An antibody Fv against secoisolariciresinol dehydrogenase

The binder covers a mostly helical surface of secoisolariciresinol dehydrogenase from Pentapetalae, along with a neighbouring strand. Acidic and basic side chains lie here beside hydrophobic ones. The sequence shown may be just one domain of the enzyme.

Target: MSANSSATPITKILDGKVALITGGASGIGESTTRLFVRHGAKVLIVDVQDDFGHSVCKDIGSDSISYIHCDVTNESNVEKAMDMAISKYGKLDIMFNNTGISSNIGSQI

Starting Fv: VH: EVQLQQSGAELVKPGASVKLSCTASGFTITKVDMHWVKQRPEKGLEWIGRIVPQIGRTKYDPKFQDKATITADTSSNTAYLQLSSLTSEDTAVYYCAGMKEFGFDYWGQGTTLTVSS VL: DIQMTQSPASLSASVGETVTITCRASGNIANQLAWYQQKQGKSPQLLVYNAANLADGVPSRFSGSGSGTQYSLKINSLQPEDFGSYYCQHDYSYPFTFGGGTKLEIK

In silico complex, binder last:
């Protein structure tokens, strides 16, 4: 551990990356969303919980975060969300699937 | 100033093909999905399809899947709609539209296509 | 595919009246609905996105509402410039279909 009188710089290991995070409006998905943004990623949250998704975006308050309603079982919703990530952020590097929480976190980073 | 400028009116014969263009100024087309919309007085607005210009991926309404081909050239900031095997049913005004996140934020002025013998 | 049923097809009203146009989706569109205004001879213009958010520059006399499959556009205190055609469209899933339109005419 290190503690000092100045803030420890956050290593931006995801700087320049664009991620789509399913289930990103609450729970582990929300925590992952906040972690990714803190490490320099641009993040598109997809979820069905619109109020929570909008709240996360407002709380972060940055051009690095967006939300779109997406039922991940609907192929058209998933395609639309991927399209938005590409159009808004220029690419899509990471797809974090929060339906298989533990295994997907490790494999996407 | 943001603008989508479409190509001029076309008068073509049945059976021909035509390629309509839509050029953006004030923004790069890689910042939107580019959509095409057909309007006939009796049918209102009909969504034809869209392209994601950054990667060239397209999606069409099934009604237009064998009629329309949407392409984009990011170096010229232009999207295209090609219509094949033209019939009188293709006579319409065609709009291009840009979608940033939700809804179509930008619209071209429309191109009138008339298919007549 | 989700179909949009818009009503009425035409509507006559006087300046100063309040009118409501409705749009029904054949399946849930999760508030992903836009309203457009098209004046005679002009391109459509976005009025409302996500069911209830006014696009930039749209007067506050316009309001959108609804959820699930039922949506409405309300125009309070009609002005002369409000006459024209109105279309709903969902952007929930491809294809992004439009309603049949409503022609709003001066009485």
């Amino acid at each position: 551990m290190s503690a000092n009188s100045s803030a420890t710089p956050i290593t931006k290991i995801l700087d320049g990356k664009v991620a789509l995070i399913t289930g990103g409006a609450s729970g582990i998905g929300e925590s992952t969303t906040r972690l990714f943004v803190r490490h320099g990623a641009k993040v598109l949250i997809v979820d069905v919980q619109d109020d929570f998704g909008h709240s996360v975006c407002k709380d972060i308050g940055s051009d690095s975060i967006s939300y779109i309603h997406c039922d991940v079982t609907n192929e058209s919703n998933v395609e639309k969300a991927m399209d938005m990530a590409i159009s808004k952020y220029g690419k899509l590097d990471i797809m974090f699937n929060n339906t298989g929480i533990s295994s997907n976190i490790g494999s996407q980073i | 100033e943001v603008q989508l400028q479409q190509s001029g009116a076309e008068l073509v014969k049945p059976g021909a093909s035509v390629k309509l263009s839509c050029t953006a100024s004030g923004f790069t087309i890689t910042k939107v999905d580019m959509h095409w919309v057909k309007q006939r007085p009796e049918k209102g607005l009909e969504w034809i399809g869209r392209i994601v210009p950054q990667i060239g991926r397209t999606k069409y309404d099934p009604k237009f899947q064998d009629k329309a081909t949407i392409t984009a050239d990011t170096s010229s900031n232009t999207a295209y709609l090609q219509l094949s095997s033209l019939t009188s049913e293709d006579t319409a005004v065609y709009y291009c539209a840009g979608m940033k996140e939700f809804g179509f934020d930008y619209w071209g002025q429309g191109t009138t296509l008339t298919v007549s013998s | 595919d989700i179909q949009m049923t818009q009503s009425p097809a035409s509507l006559s009203a006087s300046v100063g009246e309040t009118v409501t146009i409705t749009c029904r989706a054949s399946g849930n569109i999760a508030n992903q609905l836009a309203w457009y205004q098209q004046k005679q001879g002009k391109s459509p213009q976005l009025l409302v996105y996500n069911a209830a958010n006014l696009a930039d520059g749209v007067p506050s006399r316009f309001s959108g509402s609804g959820s699930g499959t039922q949506y409405s556009l309300k125009i309070n205190s009609l002005q002369p410039e409000d006459f024209g055609s109105y279309y709903c469209q969902h952007d929930y899933s491809y294809p992004f279909t439009f309603g049949g339109g409503t022609k709003l005419e001066i009485k």

All structures and outcomes here are model predictions, and none has been checked by experiment. Binder residues carry H: for the heavy chain or L: for the light chain, and are numbered sequentially along each. Target residues have no prefix.

At the start, heavy-chain loop CDR-H2 faces E79, D83 and I86, CDR-H3 reaches I68, M84 and K88, and light-chain loop CDR-L3 lies along the helix from S76 to D83. Each variant is made from the running best, initially this design, and compared with it.

Variant 1. Changing T to V at position H:30 and V to A at position H:32 leaves predicted binding about the same. Both positions only graze the target near S87, before and after, which probably explains their tolerance. Neither substitution is kept.

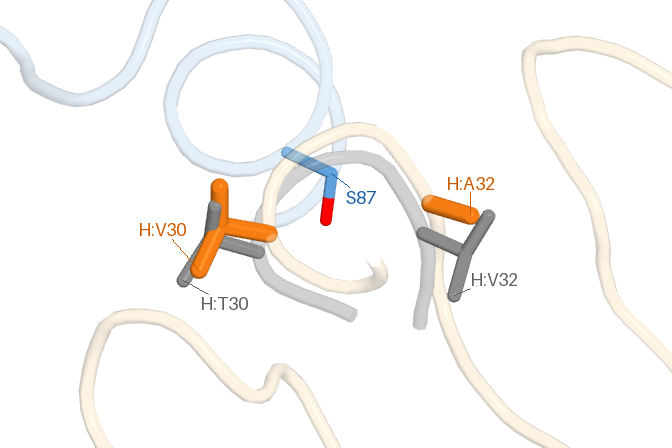
The substitutions at H:30 and H:32 near S87, with old side chains gray, new ones orange and target residues blue. Dashes in these pictures mark polar contacts in a single prediction; some don't hold up in repeat predictions, and the text doesn't count them.

Variant 2. With D to E at position H:33, E to D at H:101, F to T at H:102 and Y to L at L:94, the Fv is predicted to bind worse. H:E33 remains near the like-charged D83 and loses the hydrogen bond to S87. H:D101 preserves the K88 salt bridge, but H:T102 leaves I68. Leucine at L:94 gives up the tyrosine's packing against E79 and K80 and its hydrogen bond to D83. Any of these losses could contribute.

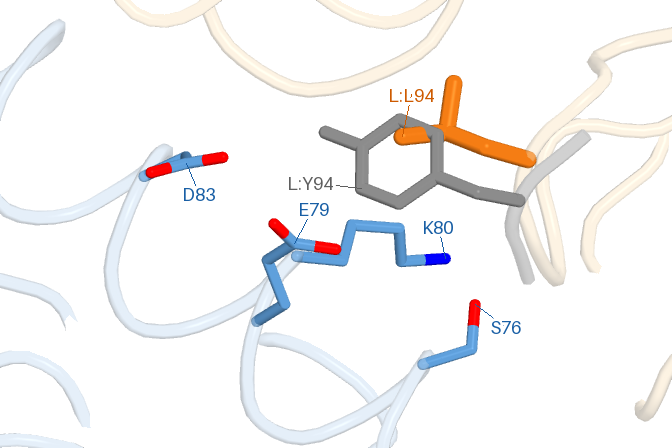
Y to L at position L:94, with S76, E79, K80 and D83.

Variant 3. A to V at position L:30, together with D to E at L:91, makes no clear difference to predicted binding. Valine rests against H69 as alanine does, and the backbone hydrogen bond between L:91 and K80 survives the longer side chain. The running best is unchanged.

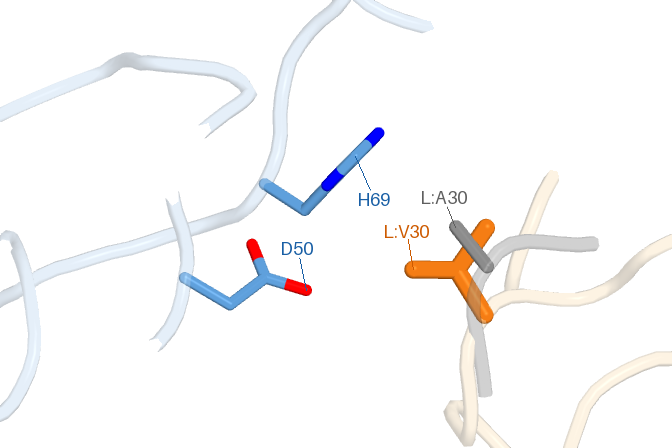
A to V at position L:30, with D50 and H69.

Variant 4. Pairing V to L at position H:52 with D to E at L:91 gives a design predicted to bind about as well. Leucine still covers D83 and I86. H:F102 gains contact with M84, while H:I55 loses I86 and H:D33 loses its bond to S87, so the effects may cancel. The pair is not retained.

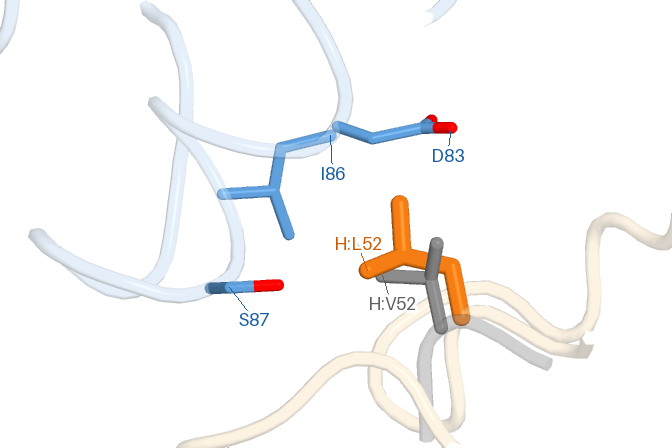
V to L at position H:52, with D83, I86 and S87.

Variant 5. F to S at position H:102 and Y to L at L:94 yield an Fv predicted to bind far more weakly. It cannot be placed reliably on the target, so its contacts are unknown. The original rings lie against I68 and against E79 and K80, respectively, and losing both plausibly removes too much packing surface.

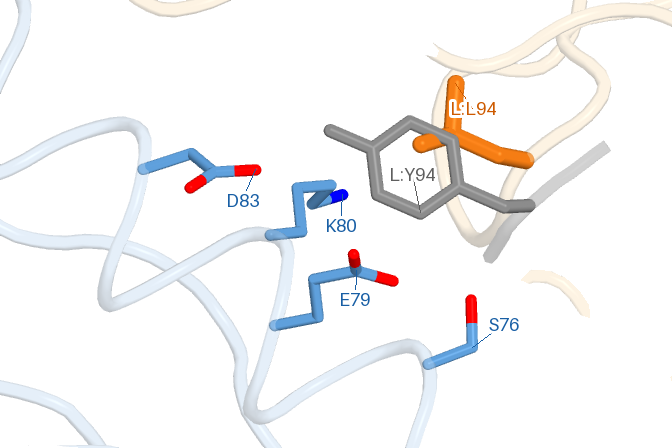
Y to L at position L:94, beside S76, E79, K80 and D83.

Variant 6. This variant combines R to W at position H:50, R to Y at H:57, Y to D at L:92 and Y to H at L:94, and is predicted to bind much worse. No trustworthy arrangement emerges. Between them, the original arginines form salt bridges with E79 and D83, which neutral aromatics cannot do, though the light-chain substitutions may also matter.

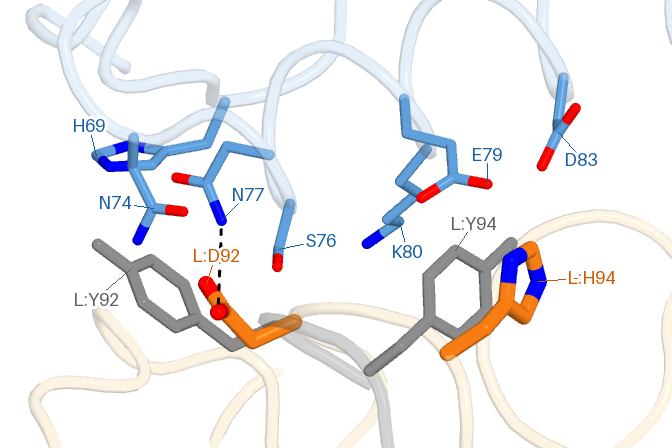
Y to H at L:94 and Y to D at L:92, with target residues including N77, K80 and D83.

Variant 7. After Q to L at position H:54 and I to V at H:55, predicted binding is essentially unchanged. Both positions still lean on I86, and H:L54 also reaches G90. This edge appears to accept some variety, but neither substitution carries forward.

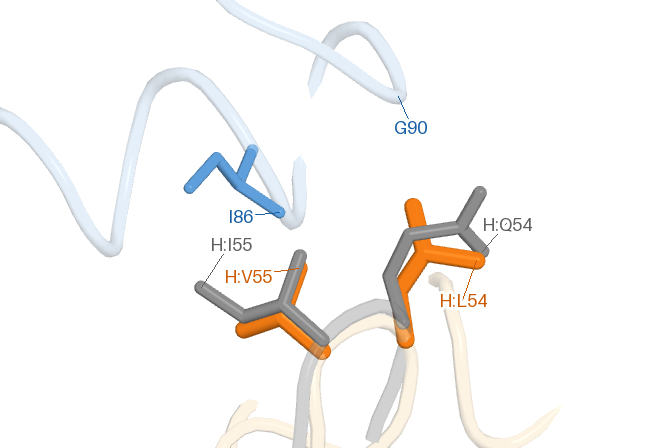
The substitutions at H:54 and H:55, with I86 and G90.

Variant 8. An Fv with V to I at position H:52 and I to L at H:55 is predicted to bind more weakly. Both original residues touch I86, and H:V52 also touches D83. The new complex is too uncertain for contacts to explain why such conservative substitutions are costly.

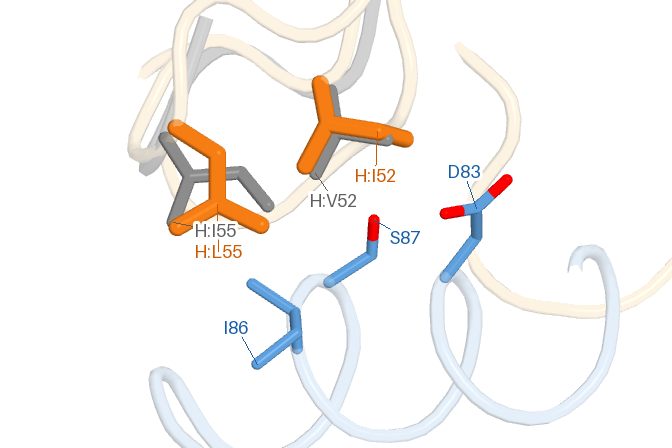
The substitutions at H:52 and H:55, with D83, I86 and S87.

Variant 9. Here R to K at position H:50 joins R to N at H:57, K to L at H:59 and Y to R at L:94, and the design is predicted to bind far worse. Its placement is unresolved. Likely causes include removing positive charges that face E79 and D83, and putting an arginine where the tyrosine lies against the positive K80.

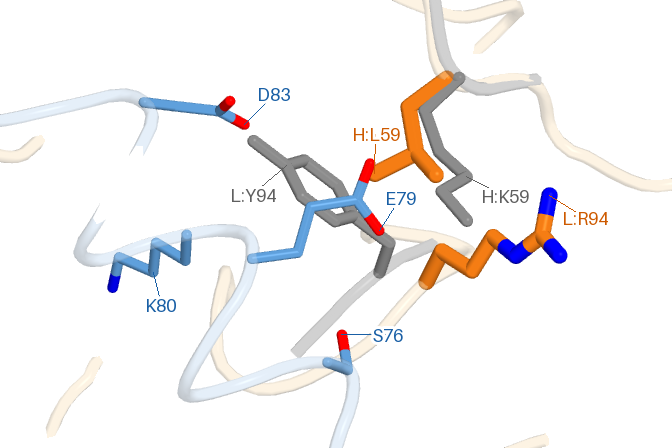
Y to R at L:94 and K to L at H:59, laid onto the earlier design's pose beside S76, E79, K80 and D83.

Variant 10. With Y to N at position L:92 and Y to P at L:94, the binder is predicted to bind worse. L:N92 maintains the backbone hydrogen bond to N77, whereas proline merely brushes S76 and loses the tyrosine's contacts with E79, K80 and D83. That makes L:94 the likelier cause.

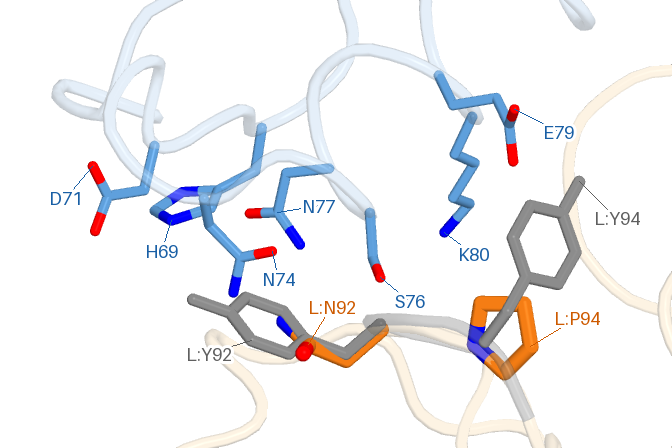
The substitutions at L:92 and L:94, with target residues including S76, N77, E79 and K80.

Variant 11. D to I at position H:33 and A to Y at L:52 produce a design predicted to bind better, and it becomes the running best. The aspartate hydrogen-bonds to S87 but sits close to the negative D83. Isoleucine packs against D83 instead, and L:Y94 gains packing there too. L:52 makes no lasting contact in either form, so replacing repulsion with packing is the likelier explanation, although neither substitution is tested alone.

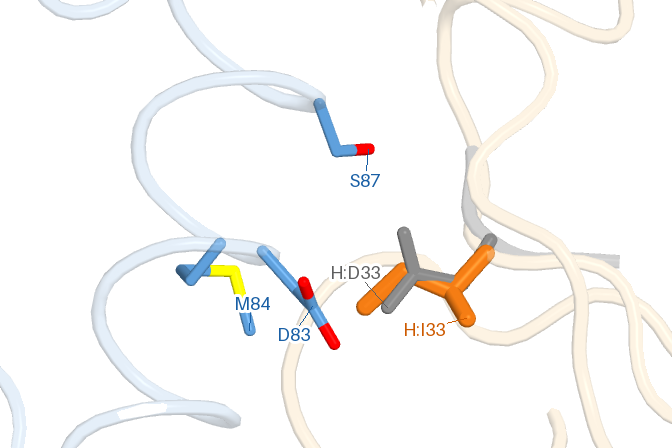
D to I at position H:33, with D83, M84 and S87.

Variant 12. Adding R to K at position H:57, E to N at H:101, F to I at H:102 and Y to N at L:92 gives an Fv predicted to bind more tightly. H:R57 only skims the target in variant 11, whereas lysine forms salt bridges with E79 and D83. H:N101 replaces the K88 salt bridge with a hydrogen bond, H:I102 preserves packing against I68, and L:N92 adds a side-chain hydrogen bond to N77. All four carry forward, and their contributions cannot be separated.

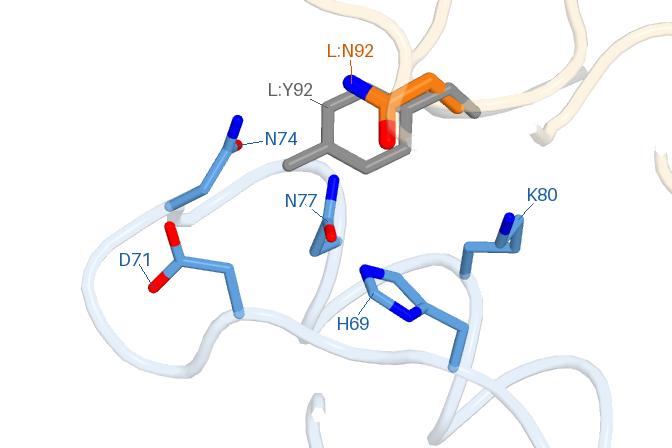
Y to N at position L:92, with H69, D71, N74, N77 and K80.

Variant 13. The combination of V to E at position H:32, K to N at H:59, N to D at L:92 and F to L at L:96 is predicted to bind much more weakly. H:59 loses its salt bridge to E79, and L:96 its packing against K80. H:E32 gains a backbone hydrogen bond to S87, L:D92 a hydrogen bond to N74 and L:D91 a salt bridge to K80, but these apparently do not compensate.

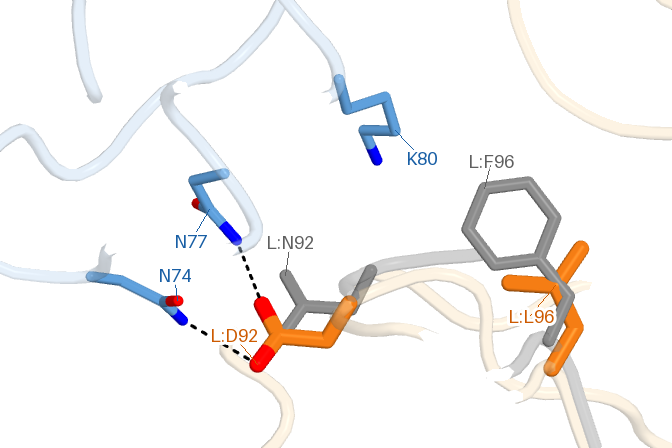
N to D at L:92 and F to L at L:96, with N74, N77 and K80.

Variant 14. With K to D at position H:100 and P to T at L:95, the design is predicted to bind better and becomes the running best. Neither position engages the target much, so the effect may be indirect, perhaps through loop shape. H:K31 and H:N101 gain hydrogen bonds to the backbones of K88 and Y67, respectively, and H:M99 settles against K80. Some contacts disappear, including the salt bridge from H:R50 to E79.

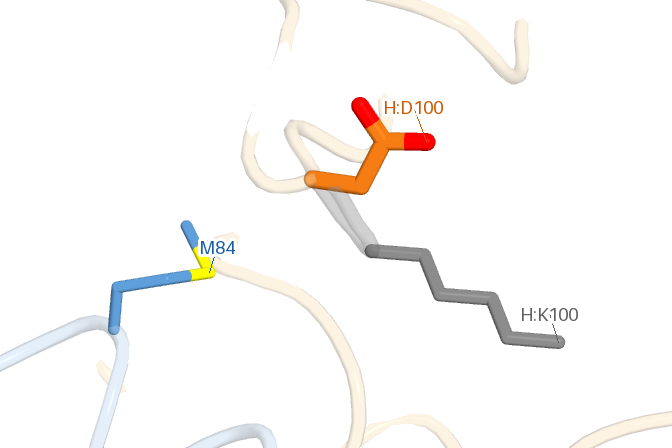
K to D at position H:100, with M84.

Variant 15. K to R at position H:57 and Y to F at framework position L:49 give a variant predicted to bind worse. Arginine retains the salt bridge to D83 but not to E79. Phenylalanine lacks the tyrosine's hydroxyl, and both the hydrogen bond and the packing with the target's histidine H54 vanish. Either substitution could be responsible.

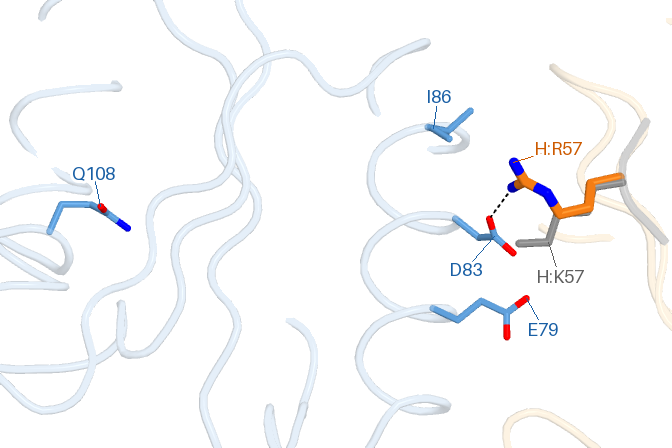
K to R at position H:57, with E79, D83, I86 and Q108.

Variant 16. Carrying N to E at position H:101 and Y to A at L:94, this Fv is predicted to bind far more weakly. Glutamate restores the K88 salt bridge but gives up the bond to the Y67 backbone and the packing against M84. Alanine makes only a backbone hydrogen bond to S76, leaving the tyrosine's broad contact with the helix unreplaced.

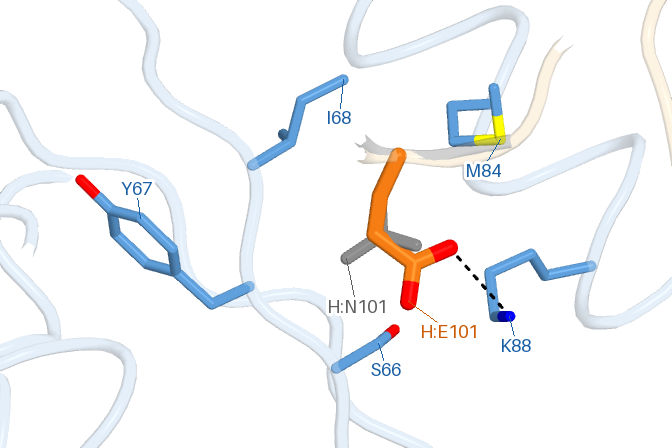
N to E at position H:101, with S66, Y67, I68, M84 and K88.

Variant 17. After T to S at position H:30 and D to G at H:100, the design is predicted to bind much worse. Both original residues are peripheral and the new complex is uncertain, so contacts offer no explanation. Glycine might make CDR-H3 too flexible.

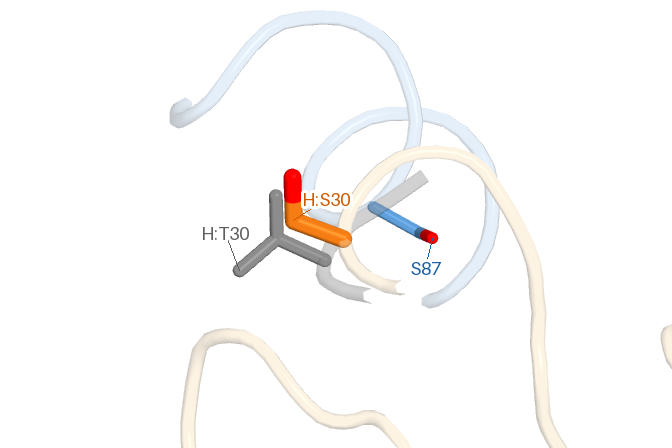
T to S at position H:30, with S87.

The best design overall is variant 14, which accumulates the substitutions of variants 11, 12 and 14 and is predicted to bind far better than the start, with a confidently modelled interface.

Final Fv: VH: EVQLQQSGAELVKPGASVKLSCTASGFTITKVIMHWVKQRPEKGLEWIGRIVPQIGKTKYDPKFQDKATITADTSSNTAYLQLSSLTSEDTAVYYCAGMDNIGFDYWGQGTTLTVSS VL: DIQMTQSPASLSASVGETVTITCRASGNIANQLAWYQQKQGKSPQLLVYNAYNLADGVPSRFSGSGSGTQYSLKINSLQPEDFGSYYCQHDNSYTFTFGGGTKLEIK

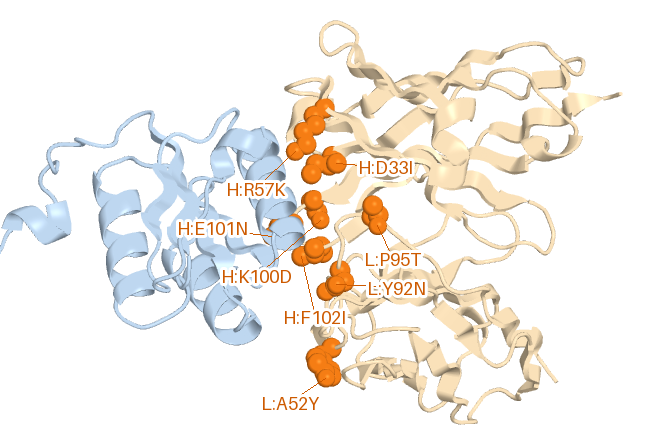
The final complex, with the target pale blue, the binder pale orange and side chains that differ from the start as orange spheres.

The predictions favor a binder that meets E79 and D83 with positive charge, here H:K57 for both and H:R50 for D83. Beside them, they favor a hydrophobic residue over an acid at H:33, with aliphatic packing from H:V52 on D83 and H:I55 on I86. Tyrosine suits L:94, where its ring lies along the helix and its hydroxyl bonds to D83. Every variant replacing it is predicted to bind worse, although each also changes something else.

Around this core, the predictions favor neutral hydrogen-bonding residues: H:N101 toward Y67 and K88, L:N92 toward N74 and N77, and L:Y49 toward the target's H54. H:D100 and L:T95 are favored as a pair despite little direct contact. On the evidence of combined substitutions, the changes to avoid are stripping basic residues from CDR-H2, removing the aromatics at L:94 and L:96, placing a small polar residue at H:102 and, more tentatively, introducing glycine at H:100.